# Tuning a minibinder against a CdiI immunity protein

The target was a bacterial CdiI immunity protein domain-containing protein: MSDVLALLDVFHRARDLVARPGNDFAWSSWRDGDHALEEIDAIILRLQRGEIPARQAMSILFAPTGPMQELSLSSGWGNRFLGLAEEFDAAIGDAP

The starting design was a 71-residue minibinder: MSEEEEEAFRKFAAKIIRAILSGKLGEGGADPIDVAERFVRRYAKHEGLDPDELIELFYEILEEALEELSQ

A model of the two together, with the target as the first chain:
Amino acid sequence: MSDVLALLDVFHRARDLVARPGNDFAWSSWRDGDHALEEIDAIILRLQRGEIPARQAMSILFAPTGPMQELSLSSGWGNRFLGLAEEFDAAIGDAP
Amino acid sequence: MSEEEEEAFRKFAAKIIRAILSGKLGEGGADPIDVAERFVRRYAKHEGLDPDELIELFYEILEEALEELSQ
């Protein structure tokens, strides 16, 4: 229960950062903002239904070499990404 | 650390160093080196590697990159 709510909060805040004007997608594996938001929104939809998407599908987005980190570095919000990523790590928990 | 692990880390580090050199890690008055160390420590935790060893390697890679720019 708390994991779903915590994950939903984390992904909503990630969406807000990715949706901001002025993001530079040139360094990210995401092609553009629309593709990035499609991936995030698919996860949010699952979480809103009370479902937990596959761990790997969520973890890839927050991975240290993942597209969100790359976007944060090119767009100048890496410090905010780190804070959000720590909250994601806590919400998803350790791998079994 | 295996050769594959080192190669992967070098690719990760290159992206962090590019952000430093482009002035993108100092937002809000943050020290870009302190921010970079936090990225490296999170990488180490996620990969199960020694964070102090990776911090040392990161600085070696950064020094190499700065030296190449001076040539």
């Amino acid at each position: 229960m708390s994991d779903v709510l915590a994950l939903l909060d984390v992904f909503h805040r990630a969406r807000d950062l990715v949706a901001r004007p002025g993001n530079d997608f040139a360094w990210s594996s995401w092609r553009d903002g629309d593709h990035a938001l499609e991936e995030i929104d698919a996860i949010i939809l699952r979480l809103q239904r009370g479902e937990i998407p596959a761990r790997q599908a969520m973890s890839i987005l927050f991975a240290p070499t993942g597209p969100m980190q790359e976007l944060s570095l090119s767009s100048g919000w890496g410090n905010r990404f780190l804070g959000l990523a720590e909250e994601f790590d806590a919400a998803i928990g350790d791998a079994p | 650390m295996s050769e594959e692990e080192e190669e992967a880390f070098r690719k990760f580090a290159a992206k962090i160093i590019r952000a430093i050199l482009s002035g993108k890690l100092g937002e809000g008055g943050a020290d870009p080196i302190d921010v970079a160390e936090r990225f490296v420590r999170r990488y180490a935790k996620h990969e199960g590697l020694d964070p102090d060893e990776l911090i040392e390697l990161f600085y070696e890679i950064l020094e190499e990159a700065l030296e190449e720019l001076s040539q």

The site combined a helical surface of the target, including L73, L82 and the acidic E70 and D89, with loops carrying W27, P64 and G76. The binder covered it with two helices and their connecting loop. Every structure and outcome here was computed, and none was measured.

Each variant was made from the best design so far, called the baseline, and compared with it. Mutations always refer to the binder.

## The edges of the site and the connecting loop

S22E likely made the binder tighter than the starting design and became the baseline. In the first helix, serine and glutamate alike only grazed target W27. Binder E27 gained a contact with target R80, so the benefit may have been indirect.

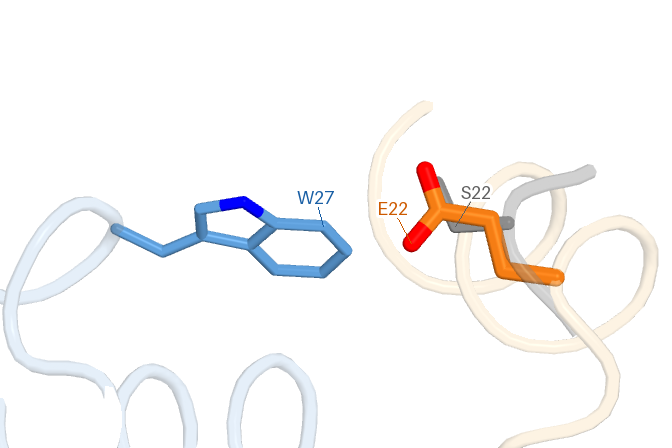
S22E beside target W27, with the old side chain gray, the new one orange and the target blue. These views use one predicted model apiece and draw its polar contacts as dashes; the text follows the consensus of the predictions, so the two can differ.

With Y43Q, predicted binding deteriorated, and the mutation was dropped. Both side chains lay against target P64 from the second helix, but binder F12 lost contact with target T65. Aromatic rings stack well on proline, which glutamine probably could not match.

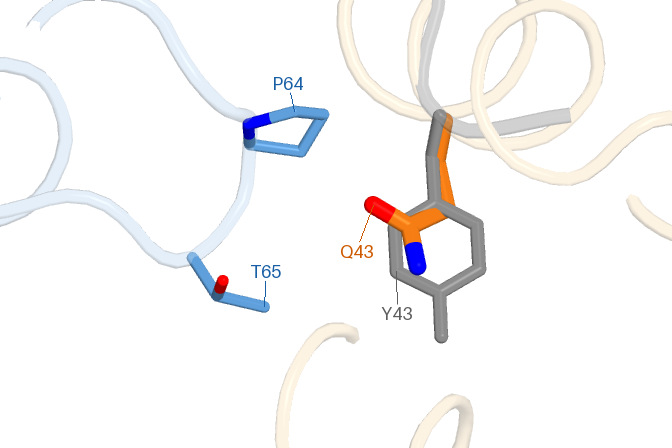
Y43Q with target P64 and T65.

Applied to the baseline, K15E+R18T+E27I was predicted to disfavor binding and was discarded. The binder lost the salt bridges from K15 to target E70 and from E27 to target R80, along with the packing of R18 on target W27. The new isoleucine touched target G76 instead. Any of these losses could have contributed.

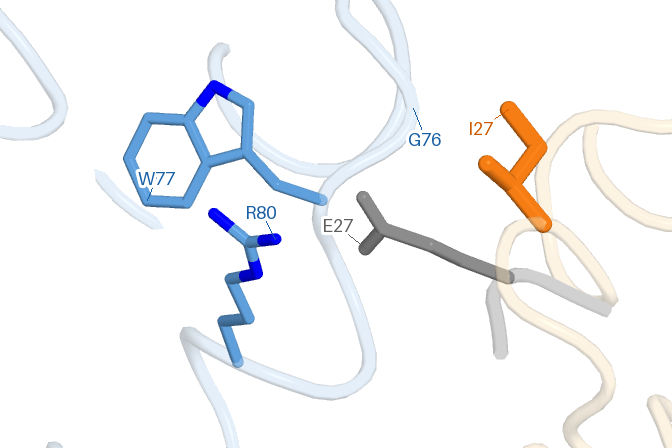
E27I with target G76, W77 and R80.

K24E made the design a poorer binder in the model and was not kept. The loop lysine had touched target S74 and G76 and hydrogen-bonded to the S74 backbone. Glutamate, which cannot donate such a bond, kept only the G76 contact. Binder A19, E27 and R38 also lost contacts, suggesting a wider disturbance.

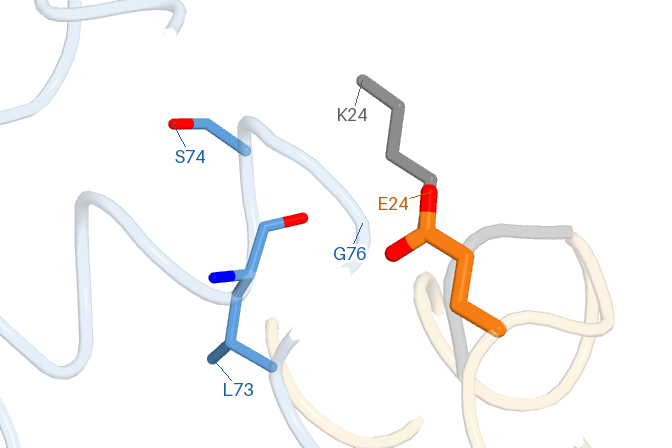
K24E with target L73, S74 and G76.

## The helical face and the turn at target G78

With R42M, the binder was expected to bind less strongly, so arginine stayed. From the second helix, it had hydrogen-bonded to the backbone of target F62, rested on A85 and formed a salt bridge with D89. Methionine settled against target F81 and L82 instead, and this hydrophobic packing apparently did not repay the lost polar bonds.

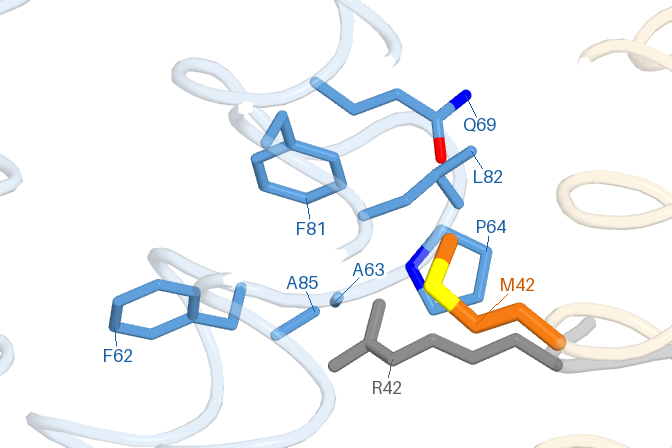
R42M with target F62, F81, L82 and A85.

K15R+F39M likely tightened binding and became the baseline. R15 kept the salt bridge to target E70 while also reaching L73 and hydrogen-bonding to S74. M39 occupied the same patch as phenylalanine, on target Q69, L73, G78 and L82, but no longer touched F81. In the loop, binder L25 met target G78 and binder E27 bonded to the backbone of target R80, although some packing was lost elsewhere. A flexible methionine may have let the loop settle, but neither mutation was tested alone.

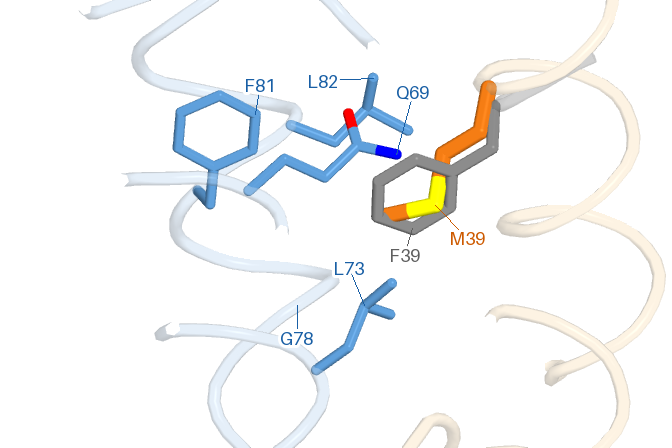
F39M with target Q69, L73, G78, F81 and L82.

For L25N, modelled binding deteriorated, and leucine was retained. Asparagine replaced the packing on target G78 with a hydrogen bond to its backbone and touched target L73. Despite new contacts with target W27, the bonds from binder R15 to target S74 and from binder E27 to target R80 disappeared. A new hydrogen bond may bring no net gain when it unsettles others.

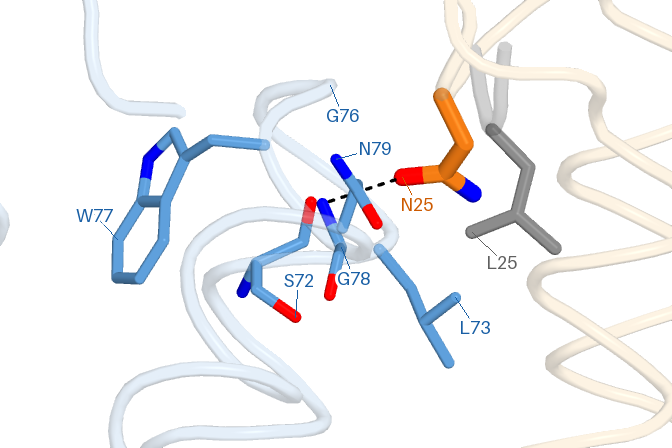
L25N with target L73, G76 and G78.

E27N+R38Y+M39F strongly disfavored binding in the prediction and was rejected. Binder E27 had bonded to the backbone of target G78, N79 and R80, whereas asparagine bonded to G76 and N79. Y38 still lay on target L82 but lacked the arginine's salt bridge to E86. F39 regained target F81, while binder L25 left target G78. Removing the charged groups plausibly hurt, though the return to phenylalanine could also have mattered.

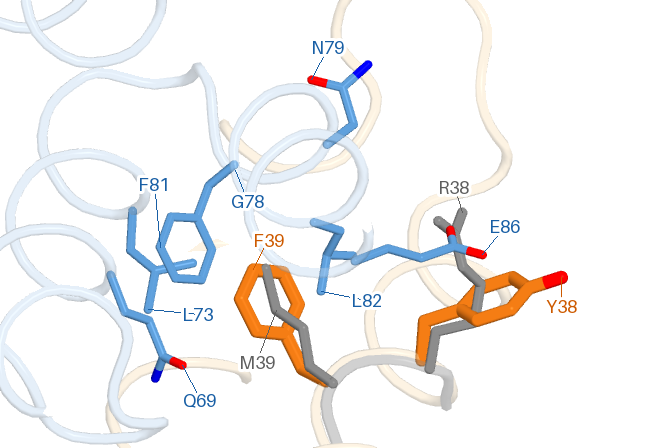
M39F and R38Y with target L73, F81, L82 and E86.

E4R+A19S+E27D made a better predicted binder, and all three mutations were carried forward. Position 4 had no lasting target contact before or after. S19 preserved alanine's packing on target L73 and added a hydrogen bond to its backbone. D27 nestled against target G76, W77 and N79, bonded to the backbone of N79 and R80, and formed a salt bridge with R80. A short carboxylate suits the exposed backbone amides at the start of a helix, which may explain part of the shared gain.

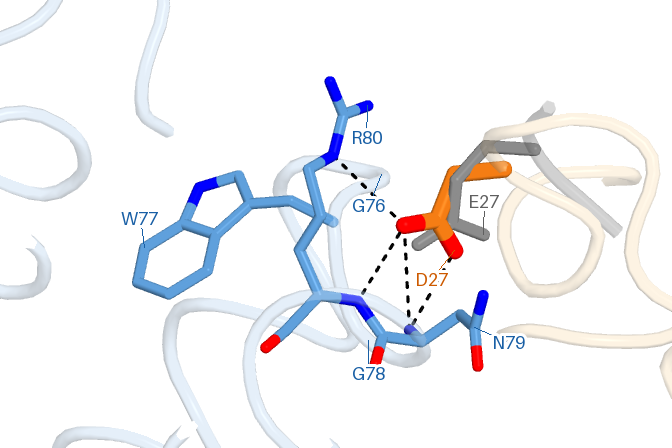
E27D with target G76, W77, G78, N79 and R80.

Carrying R15K+D27T+R42K, the binder was expected to bind far less strongly, so the baseline stood. K15 formed a salt bridge with target E70 but gave up the bond that R15 now made to the backbone of target W27. T27 replaced the aspartate's network with a bond to the backbone of target G76. K42 still paired with target D89 but lost F62 and A85. Conserving the positive charges did not conserve the hydrogen bonds, although the loop mutation could have caused much of the drop.

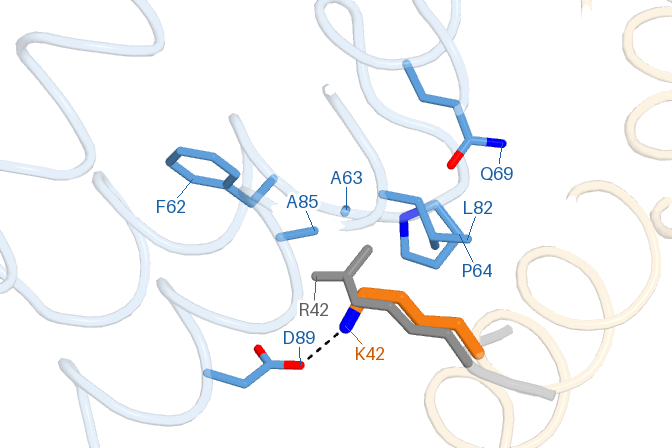
R42K with target F62, P64, A85 and D89.

## The first helix along target L73 and P64

S19F likely loosened binding and was set aside. Phenylalanine spread over target W27, L73 and S74 but sacrificed serine's hydrogen bond to the L73 backbone. Binder I16, L25 and D27 also lost interactions, suggesting that the ring displaced its neighbors.

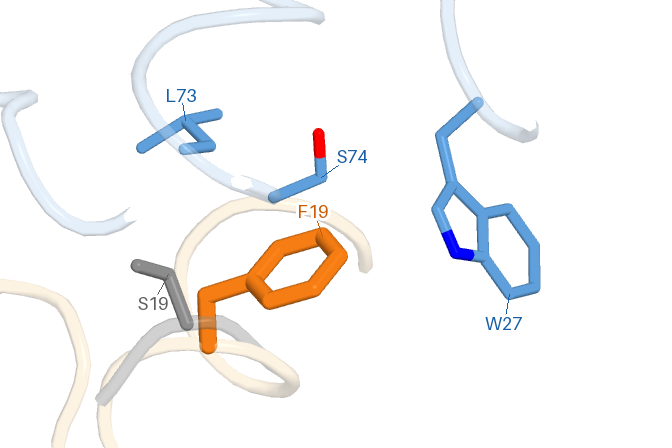
S19F with target W27, L73 and S74.

With F12A+R15K+I33L, predicted binding persisted about unchanged, and the baseline was kept. A12 lost the packing on target P64, K15 exchanged the bond to target W27 for a salt bridge with E70, and position 33 stayed off the interface. Unless opposing effects cancelled, neither F12 nor R15 was essential. This pointed toward D27T or R42K as the source of the earlier large drop.

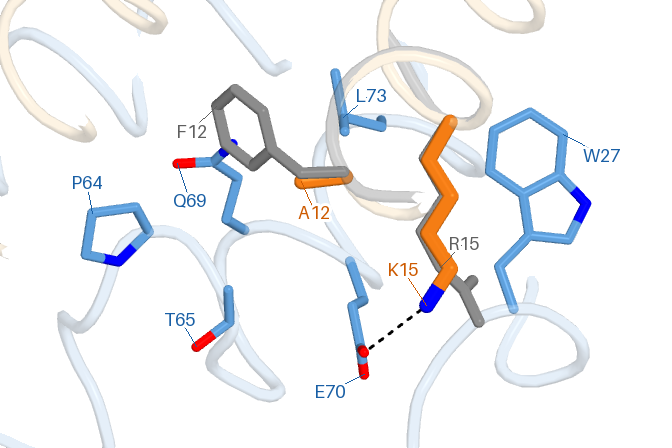
R15K and F12A with target W27, P64, T65 and E70.

## The second helix near target D89

S19V+R42I+H46K was computed to disfavor binding heavily and was discarded. V19 touched target L73 without a hydrogen bond, and I42 touched target L82 in place of the arginine's contacts with F62, P64, A85 and D89. K46 remained on target P64, as histidine had. Binder D27 also lost its salt bridge to target R80, so the damage may have come from several polar sites.

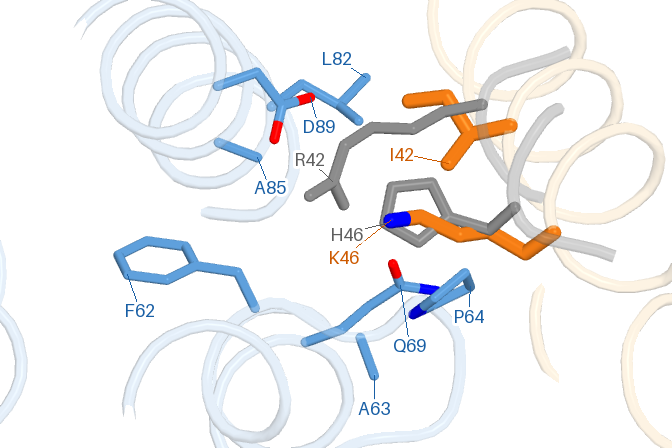
R42I and H46K with target F62, P64, L82 and D89.

R42E alone made the design a far poorer binder in the model and was rejected. The arginine's contacts vanished, and a negative charge now sat close to target D89. Turning attraction into repulsion probably explained why this cost more than methionine had on an earlier baseline.

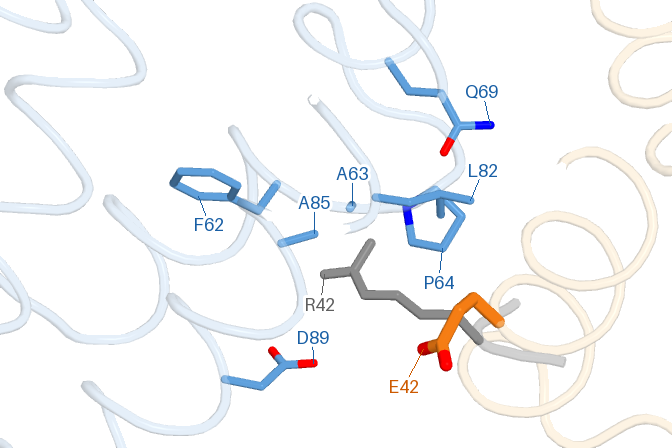
R42E with target F62, P64, A85 and D89.

With R42K+Y43Q, the binder was expected to bind much less strongly, and neither mutation was kept. Lysine again held the salt bridge to target D89 but missed the F62 backbone and A85. Q43 retained target P64 and lost T65. Y43Q alone had cost less on an earlier baseline, which suggested that position 42 needed arginine's branched hydrogen-bonding group as well as its charge.

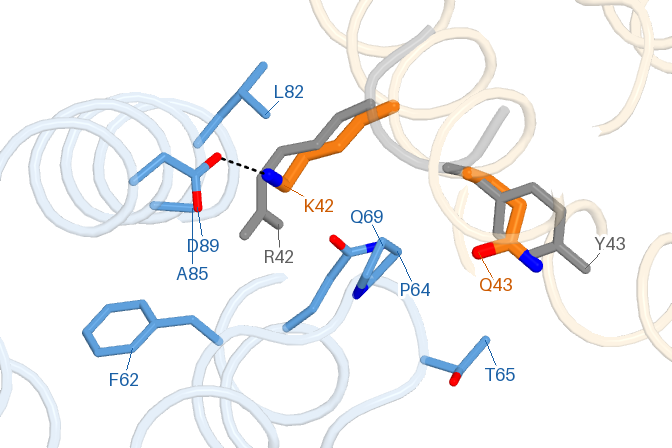
R42K and Y43Q with target F62, P64, T65 and D89.

## Across both helices

K11E+I17V+E47T likely left the binder neither tighter nor looser, and the baseline remained. None of these positions held a stable contact with the target before or after, which probably explained why even a charge reversal was tolerated.

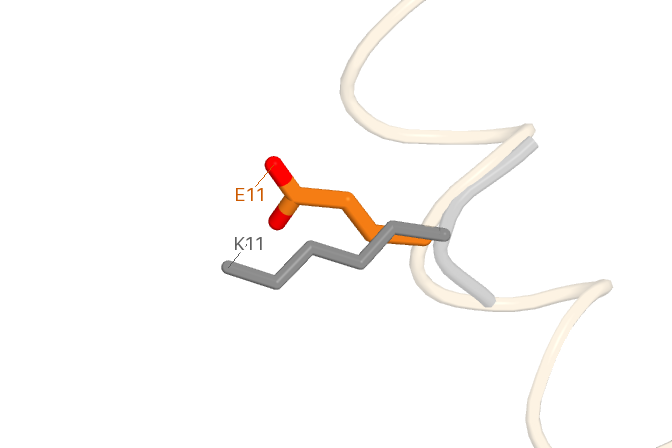
K11E, with no target residue near enough to be drawn.

Under I16K+S19V, predicted binding deteriorated sharply, and the pair was dropped. Both positions still touched target L73, but lysine brought a charge to this hydrophobic spot and valine removed the hydrogen bond to its backbone. Binder R18, A30 and M39 lost contacts, while R15 and R38 gained some. Either mutation could have been responsible.

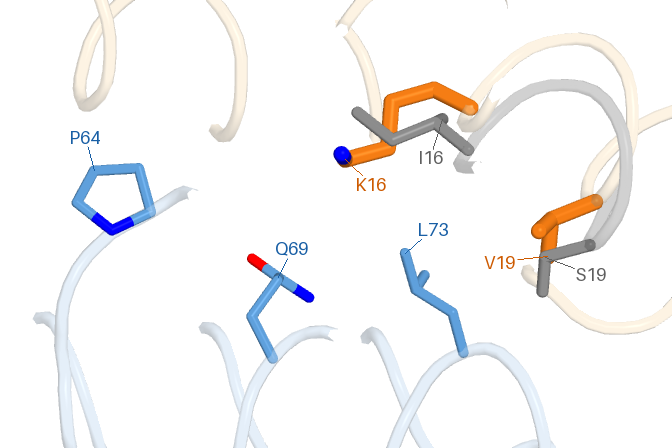
I16K and S19V with target P64, Q69 and L73.

L25V+R38L+R42V was predicted to disfavor binding greatly and was not adopted. It shortened the side chain that had rested on target G78 and removed the arginines paired with target E86 and D89. The binder could not be placed reliably on the target, so there were no new contacts to interpret.

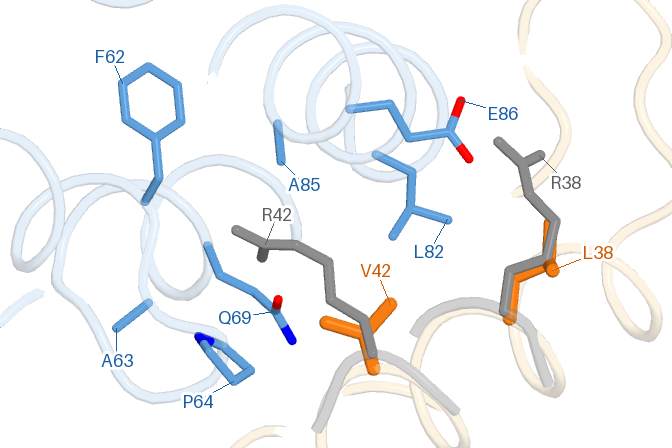
R42V and R38L with target F62, L82, E86 and D89.

## What the target wants from a binder

The best design combined E4R+K15R+A19S+S22E+E27D+F39M. Its interface was modelled with confidence, and it was predicted to bind far better than the start.

Its sequence was: MSEREEEAFRKFAARIIRSILEGKLGDGGADPIDVAERMVRRYAKHEGLDPDELIELFYEILEEALEELSQ

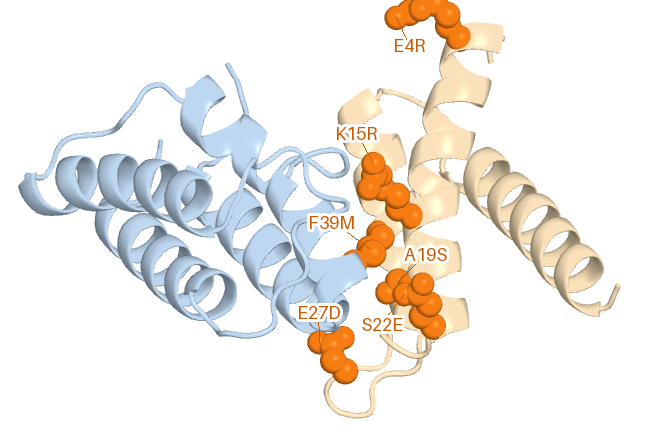
The final complex, with the target pale blue, the binder pale orange and the side chains that differ from the start as orange spheres.

The predictions most clearly favored arginine at binder position 42, where it joined target D89 to the F62 backbone. They also favored tyrosine at 43 against target P64, lysine at 24 by the backbone of target S74, and leucine at 25 on target G78.

With support mainly from combined mutations, they favored an acidic residue at binder position 27, preferably aspartate, beside target N79 and R80. Around target L73, the preferred binder residues were a small hydrogen-bonding serine at 19 and the hydrophobic I16 and M39. Positive side chains at binder positions 15 and 38 suited target E70 and E86, with either lysine or arginine apparently serving at 15. Binder F12 and the tested positions away from the interface seemed more forgiving.

The predictions argued against placing acids at binder positions 24 or 42, bulk at 19, or, less certainly, charge at 16, and against trading hydrogen bonds to the target's backbone for hydrophobic contact alone.